Side-chain substitutions in a minibinder against an RMI1 OB-fold domain

A helical tyrosine is the most distinctive residue of this site, surrounded by aromatic and polar side chains of the starting binder. It belongs to the target, the RecQ-mediated genome instability protein 1 (RMI1) C-terminal OB-fold domain-containing protein of Amphimedon queenslandica. All structures and outcomes here are computed, and none is confirmed by experiment.

Target sequence: MLISINELKSLLRTHKAPPTVYVKATILRLNGSLSPDRGVWYLQVTIADGTGEMPAVLGNAPLEILIGINARGFYSVPRTQGEEGLRKCKEILSRLHCVMELTITNEPTITRLLDV

Starting binder, 93 residues: MSLKEMVEKYLEEVKENPSEDLEDILWDRNRDLFKAVEEAEGELKELLEEAFEAGMRFDFNLLMNDNPEFTEKFKEEFIEALERALEKLKEEE

Modelled complex:
Amino acid sequence: MLISINELKSLLRTHKAPPTVYVKATILRLNGSLSPDRGVWYLQVTIADGTGEMPAVLGNAPLEILIGINARGFYSVPRTQGEEGLRKCKEILSRLHCVMELTITNEPTITRLLDV
Amino acid sequence: MSLKEMVEKYLEEVKENPSEDLEDILWDRNRDLFKAVEEAEGELKELLEEAFEAGMRFDFNLLMNDNPEFTEKFKEEFIEALERALEKLKEEE
Repeated sequence: MLISINELKSLLRTHKAPPTVYVKATILRLNGSLSPDRGVWYLQVTIADGTGEMPAVLGNAPLEILIGINARGFYSVPRTQGEEGLRKCKEILSRLHCVMELTITNEPTITRLLDV
Repeated sequence: MSLKEMVEKYLEEVKENPSEDLEDILWDRNRDLFKAVEEAEGELKELLEEAFEAGMRFDFNLLMNDNPEFTEKFKEEFIEALERALEKLKEEE
């Protein structure tokens, strides 16, 4: 179900959001630093479209794709590969505008970035 | 060098240096810390893993430079996690 952020926020307030939704959005800001959380990548963001903004977590699966390295193995690759993976991730996130698959849990989590 | 001695040295390095001077140290030491997590068991493994993850958060804040206001917070969290792991290592000796 592809919806606006404003519609999603309304569904969340009324506890009517389905388990998975889709929004077309940008990443407006990072709300923390990229970090591992229980052995997987985790990054808090604010996403926005023309109707509003909301907090979300950028999840492990899309981050592994963007960085090219899983969280547990990061320091096991050559340092130049690790630094380049982080640089490319930051660059892509800064210009990102795409459909995002959100899994609705306690923290809405971006589980896929489509057409990236 | 024993794991306890490595963690003691790492804790000193983090406490005694400004954050901008730590990047090379963080890379090498976080690699060593991860290896220690893989070899550890029980509560020590959990404490070392917490320290590794805090070290990684601190390192990535420095590398990505997105939120410099969080630098000292992440550094303090890393120091505290290393101290907890070191206390456990002292108990096991």

Every substitution is in the binder. Each mutant is made from and compared with the reference, the best design so far.

With leucine in place of Met64, glutamate in place of Asp66 and tyrosine in place of Phe74, predicted binding stays level. Leu64 and Glu66 preserve the bonds to target Lys90, and Tyr74 trades packing for a hydrogen bond at target Ser33. The starting design remains the reference.

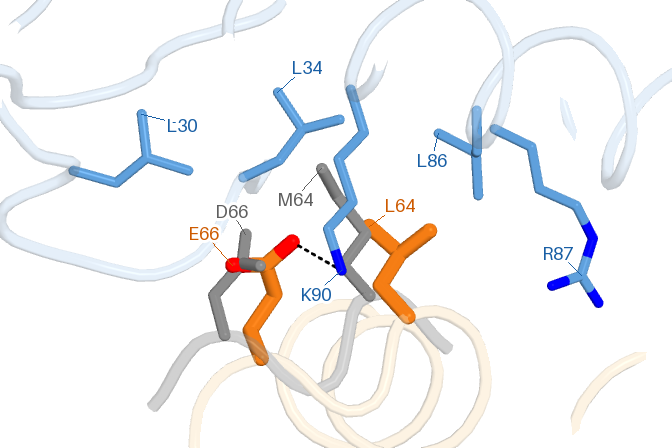
Leucine in place of Met64 and glutamate in place of Asp66 (old side chains gray, new orange), with target Leu30, Leu86 and Lys90 (blue). The close-ups each come from a single predicted structure, whose polar contacts are dashed; a bond that most other predictions lack is treated as absent in the text.

With histidine in place of Asn30, tyrosine in place of Arg57 and tryptophan in place of Phe60, modelled binding deteriorates sharply. The binder can no longer be placed reliably. Tryptophan may overfill the space among target Leu34, Trp41, Phe74 and Leu86, but no single cause is established.

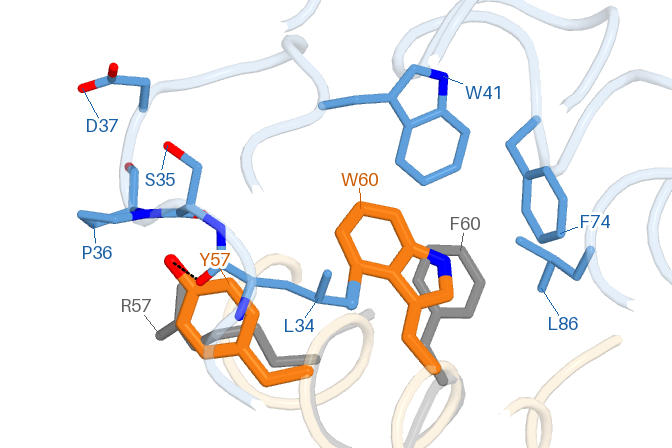
Tryptophan in place of Phe60 and tyrosine in place of Arg57, with target Leu34, Ser35 and Trp41.

The mutant with aspartate in place of Glu53, alanine in place of Arg57 and aspartate in place of Met64 maintains its predicted affinity. Asp53 still bonds to the backbone of target Arg38, and a salt bridge from Asp64 to target Lys90 may offset lost packing. The reference stands.

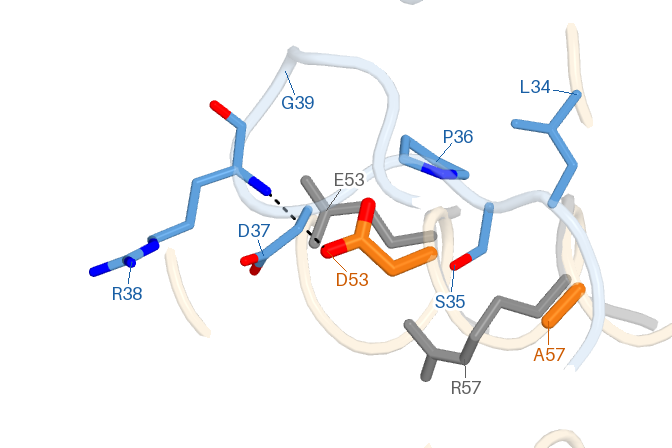
Aspartate in place of Glu53 and alanine in place of Arg57, with target Ser35, Pro36 and Arg38.

Aspartate in place of Glu50, tryptophan in place of Phe70 and tyrosine in place of Phe74 together improve computed binding. Asp50 and its neighbour Glu49 gain salt bridges to target Arg38. On helix 4, Trp70 covers target Asn31 as well as Gly32, while Tyr74 bonds to the backbone of target Ser33. This mutant becomes the reference.

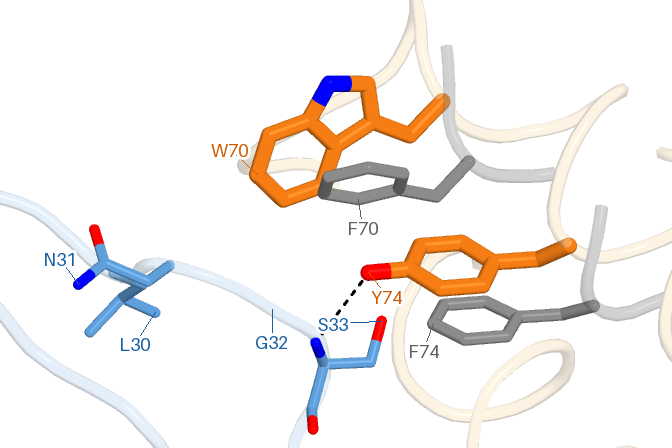
Tryptophan in place of Phe70 and tyrosine in place of binder Phe74, with target Asn31, Gly32 and Ser33.

Were the binder to take valine in place of Arg31, tryptophan in place of Asn65 and isoleucine in place of Trp70, weaker binding would be expected. Trp65 gains packing on target Leu30, Ser33 and Leu43, but Ile70 loses hold of target Asn31 and Gly32, possibly the greater cost.

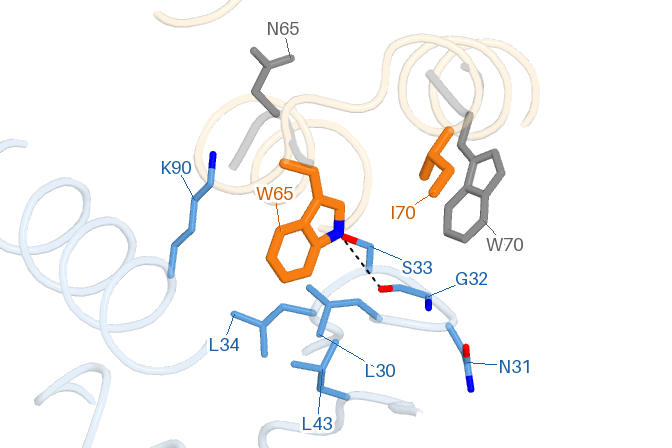
Tryptophan in place of Asn65 and isoleucine in place of Trp70, with target Leu30, Asn31 and Gly32.

Given leucine in place of Met64 alone, predicted binding stays level. Packing shifts from target Leu34 to Leu86 and Arg87, while the backbone hydrogen bond to target Lys90 survives, suggesting a tolerant position. Met64 is retained.

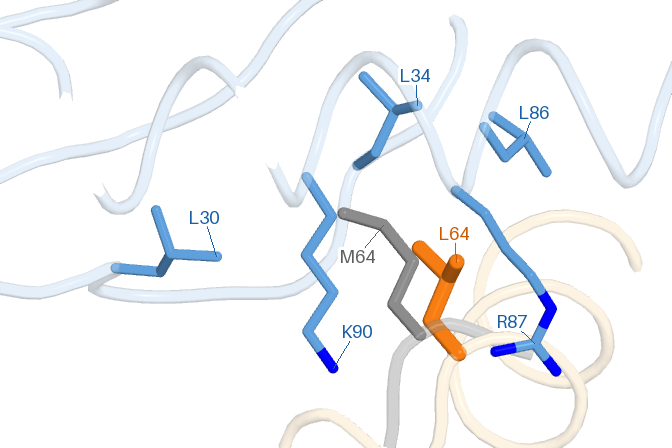
Leucine in place of Met64, with target Leu34, Leu86, Arg87 and Lys90.

With alanine in place of Asp50, modelled binding is essentially unchanged. Binder positions 49 and 50 both lose their salt bridges to target Arg38, so the earlier gain more likely comes from the helix 4 aromatics. The reference keeps Asp50.

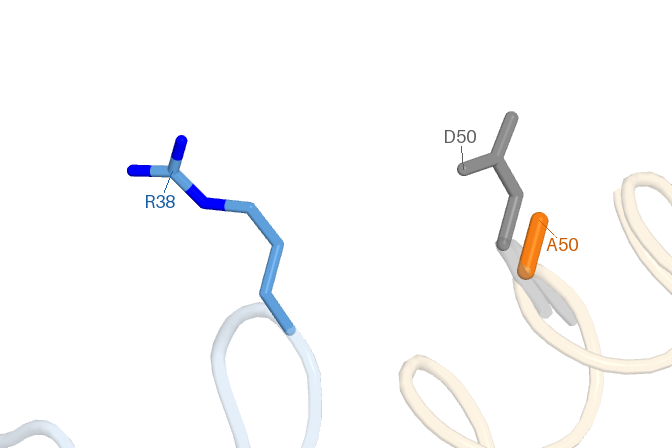
Alanine in place of Asp50, with target Arg38.

The mutant with lysine in place of Glu23, tyrosine in place of Arg31 and valine in place of Leu63 gains predicted affinity. Lys23 removes a negative charge near target Glu83, Tyr31 extends packing from target Tyr75 to Ser76, and Val63 still meets target Leu86. Reduced repulsion or broader packing could be responsible, and all three substitutions are carried forward.

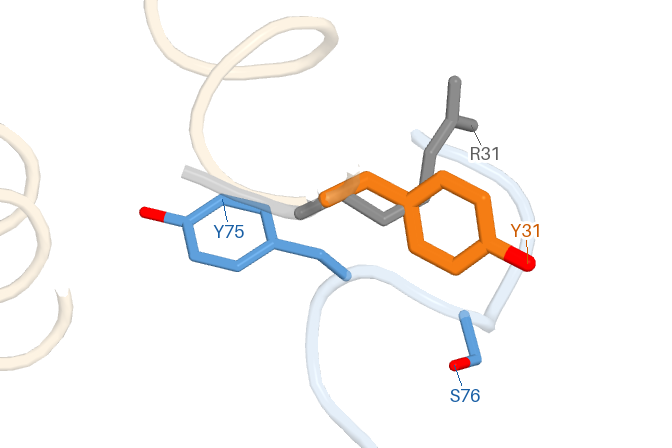
Tyrosine in place of Arg31, with target Tyr75 and Ser76.

Proline in place of Phe34, asparagine in place of Glu46 and arginine in place of Glu53 severely impair computed binding. No dependable binding geometry emerges. Proline may disrupt helix 2 where it meets target Arg72, and Arg53 may repel target Arg38.

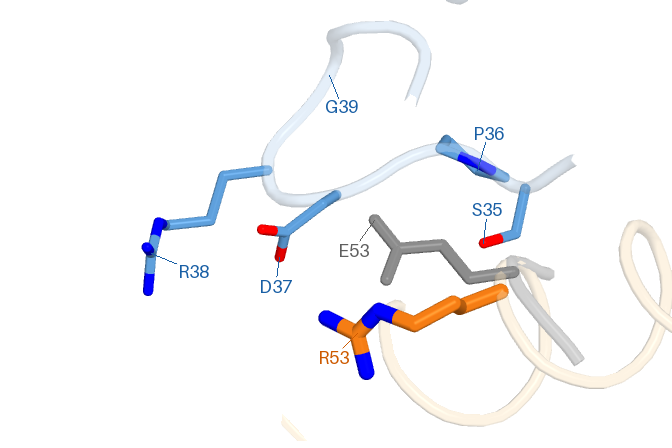
Arginine in place of Glu53, with target Pro36, Asp37 and Arg38.

Were the binder to take glutamine in place of Glu49, the predicted result would be weaker binding. Glutamate packs and pairs with target Arg38, whereas the neutral amide only grazes it. Since that salt bridge disappears harmlessly in the Ala50 mutant, packing or overall charge may matter more.

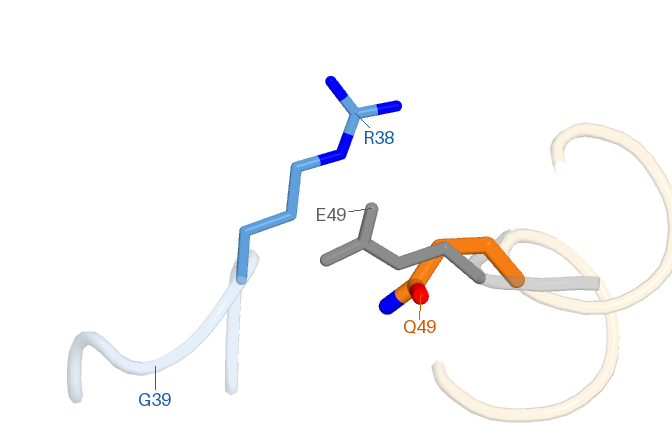
Glutamine in place of Glu49, with target Arg38 and Gly39.

Given arginine in place of Asn65, predicted binding drops. Neither side chain makes much contact, so the cause is unclear. Arginine does bring positive charge near target Lys90, and binder Glu53 loses its salt bridge to target Arg38.

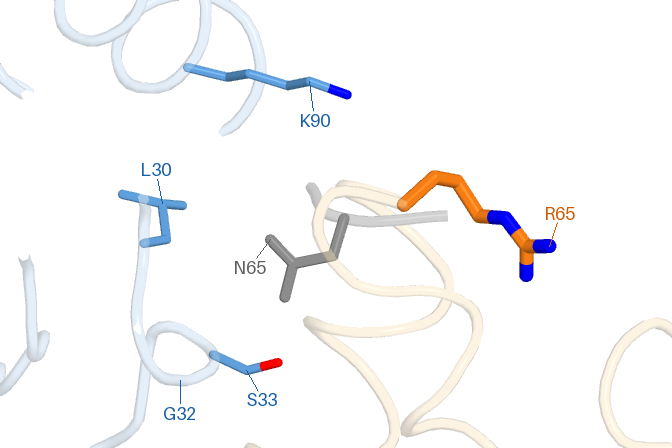
Arginine in place of Asn65, with target Leu30, Ser33 and Lys90.

With tyrosine in place of both Leu26 and Phe34 and phenylalanine in place of Glu46, modelled binding deteriorates. Tyr26 gains contacts with target Tyr75 and Glu83, and Tyr34 stays against target Arg72. However, binder Asp24 and Asp59 lose their respective bonds to target Arg79 and Tyr75, which may outweigh the gains.

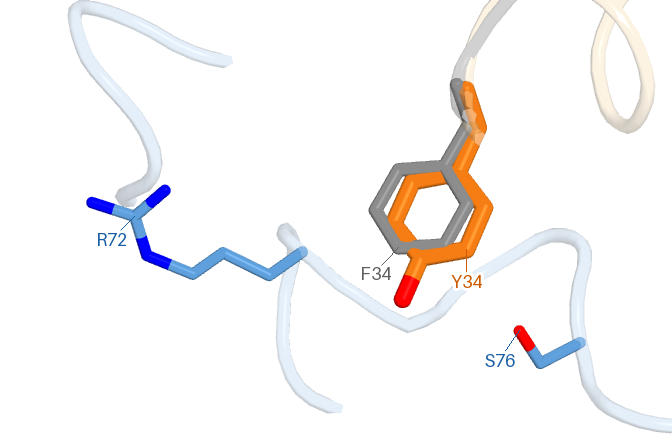
Tyrosine in place of Phe34, with target Arg72 and Ser76.

The mutant with serine in place of Asp24, histidine in place of Tyr31 and asparagine in place of Glu49 has lower predicted affinity. Salt bridges to target Arg79 and Arg38 vanish, and His31 misses target Ser76. Removing acids opposite these arginines plausibly contributes.

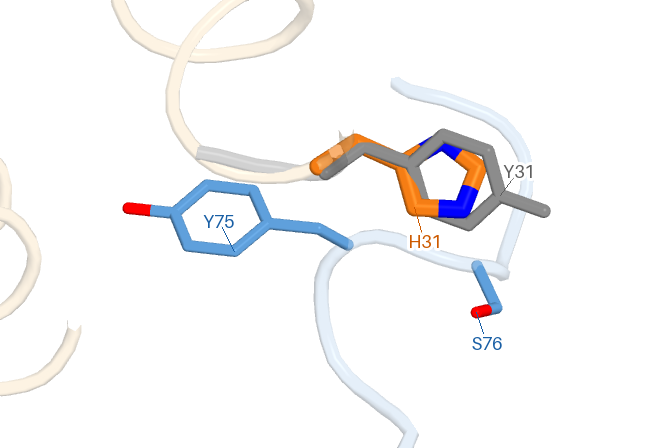
Histidine in place of Tyr31, with target Tyr75 and Ser76.

Serine in place of Met56 greatly improves computed binding. On helix 3, methionine touches target Pro36, Trp41 and Tyr75, whereas serine keeps only Pro36. Its neighbours gain, however: binder Phe52 reaches target Pro36, binder Phe60 reaches target Tyr75, and binder Arg57 hydrogen-bonds to target Ser35. The smaller side chain probably lets the helix settle more snugly. This mutant becomes the reference.

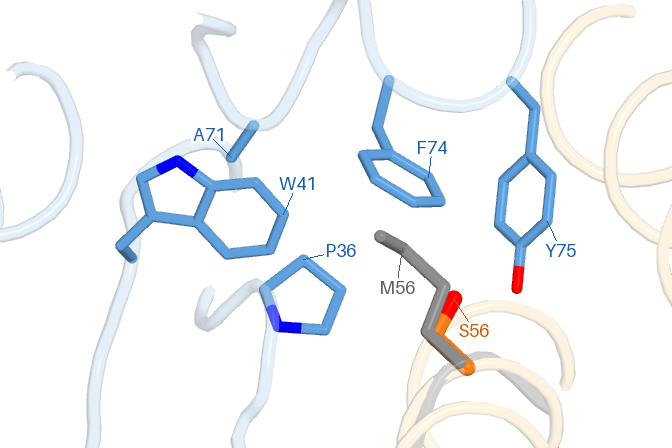
Serine in place of Met56, with target Pro36, Trp41 and Tyr75.

Were the binder to take tyrosine in place of both Lys23 and Arg57 and phenylalanine in place of Glu53, a large loss of binding would be expected. Tyr23 bonds to target Glu83, but Phe53 cannot reproduce the polar links to target Arg38, and Tyr57 drops the hydrogen bond to target Ser35. This loop seems to need its polar partners.

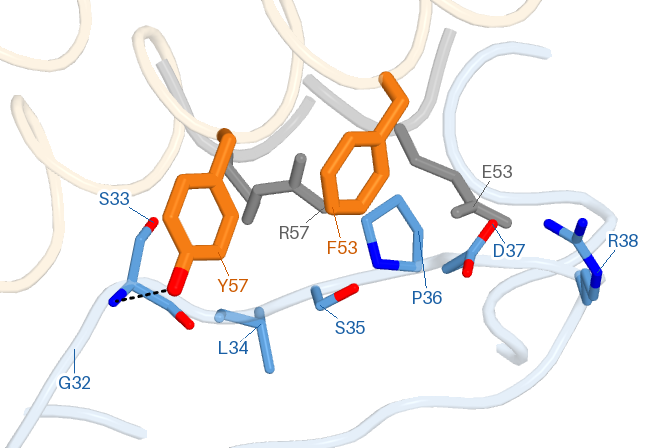
Tyrosine in place of Arg57 and phenylalanine in place of Glu53, with target Ser35, Asp37 and Arg38.

Given histidine in place of Tyr31, phenylalanine in place of Ser56 and valine in place of Phe60, predicted binding drops steeply. Phe56 packs widely, but Val60 misses target Phe74 and Tyr75, and His31 scarcely reaches the latter. Renewed bulk at position 56 and lost aromatic packing may both contribute.

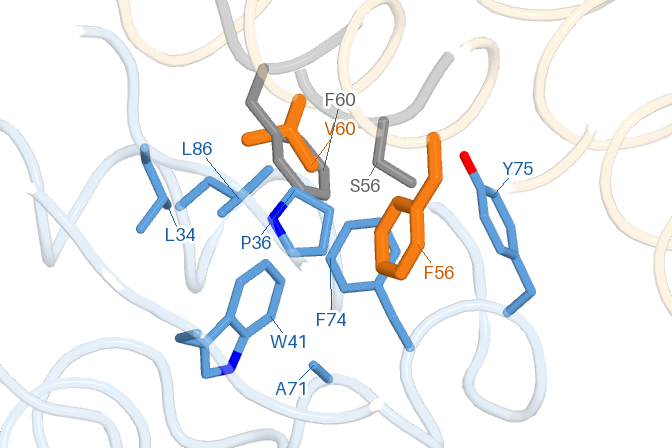
Valine in place of Phe60 and phenylalanine in place of Ser56, with target Trp41, Phe74 and Tyr75.

With lysine in place of Glu53, modelled binding deteriorates. Lysine turns a repulsion from target Asp37 into a salt bridge, yet forfeits the backbone hydrogen bond and salt bridge with target Arg38, apparently the more valuable partner. The reference keeps Glu53.

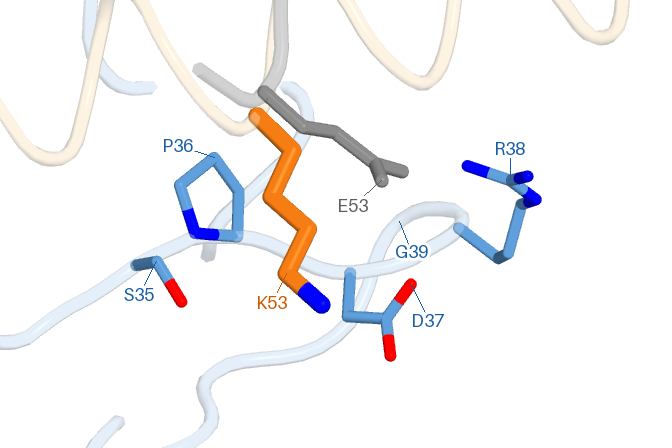
Lysine in place of Glu53, with target Pro36, Asp37 and Arg38.

The best design overall is the Ser56 mutant, which also carries Lys23, Tyr31, Asp50, Val63, Trp70 and Tyr74. Its interface is confidently modelled, and its predicted binding far exceeds that of the start.

Final sequence: MSLKEMVEKYLEEVKENPSEDLKDILWDRNYDLFKAVEEAEGELKELLEDAFEAGSRFDFNLVMNDNPEWTEKYKEEFIEALERALEKLKEEE

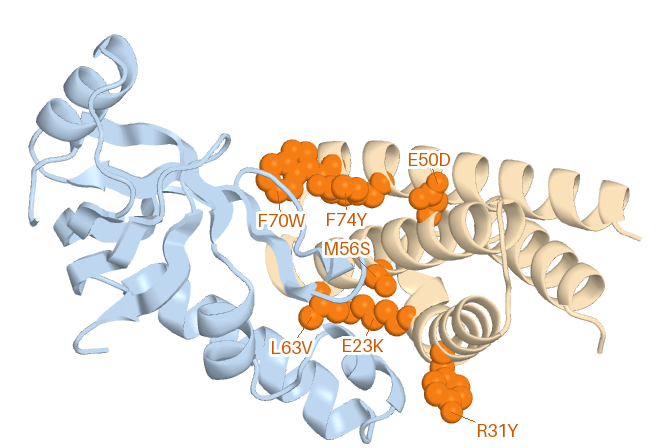
The final complex, with the target pale blue, the binder pale orange and side chains that differ from the start as orange spheres.

The predictions favor a binder that surrounds target Tyr75 with aromatics at positions 27, 31, 52 and 60 and hydrogen bonds from Asn30 and Asp59. A small residue at binder position 56 gives the clearest individual gain. Acids are favored at binder positions 49 and 53, facing target Arg38, and probably at 24, facing target Arg79. Binder Trp70 and Tyr74 appear to suit the target loop from Asn31 to Ser33, while positions 50 and 64 tolerate the substitutions tried. The predictions disfavor positive charge at binder positions 53 and 65 and bulk at 56. On the weaker evidence of combined substitutions, they also argue against replacing Phe60 or putting proline in helix 2.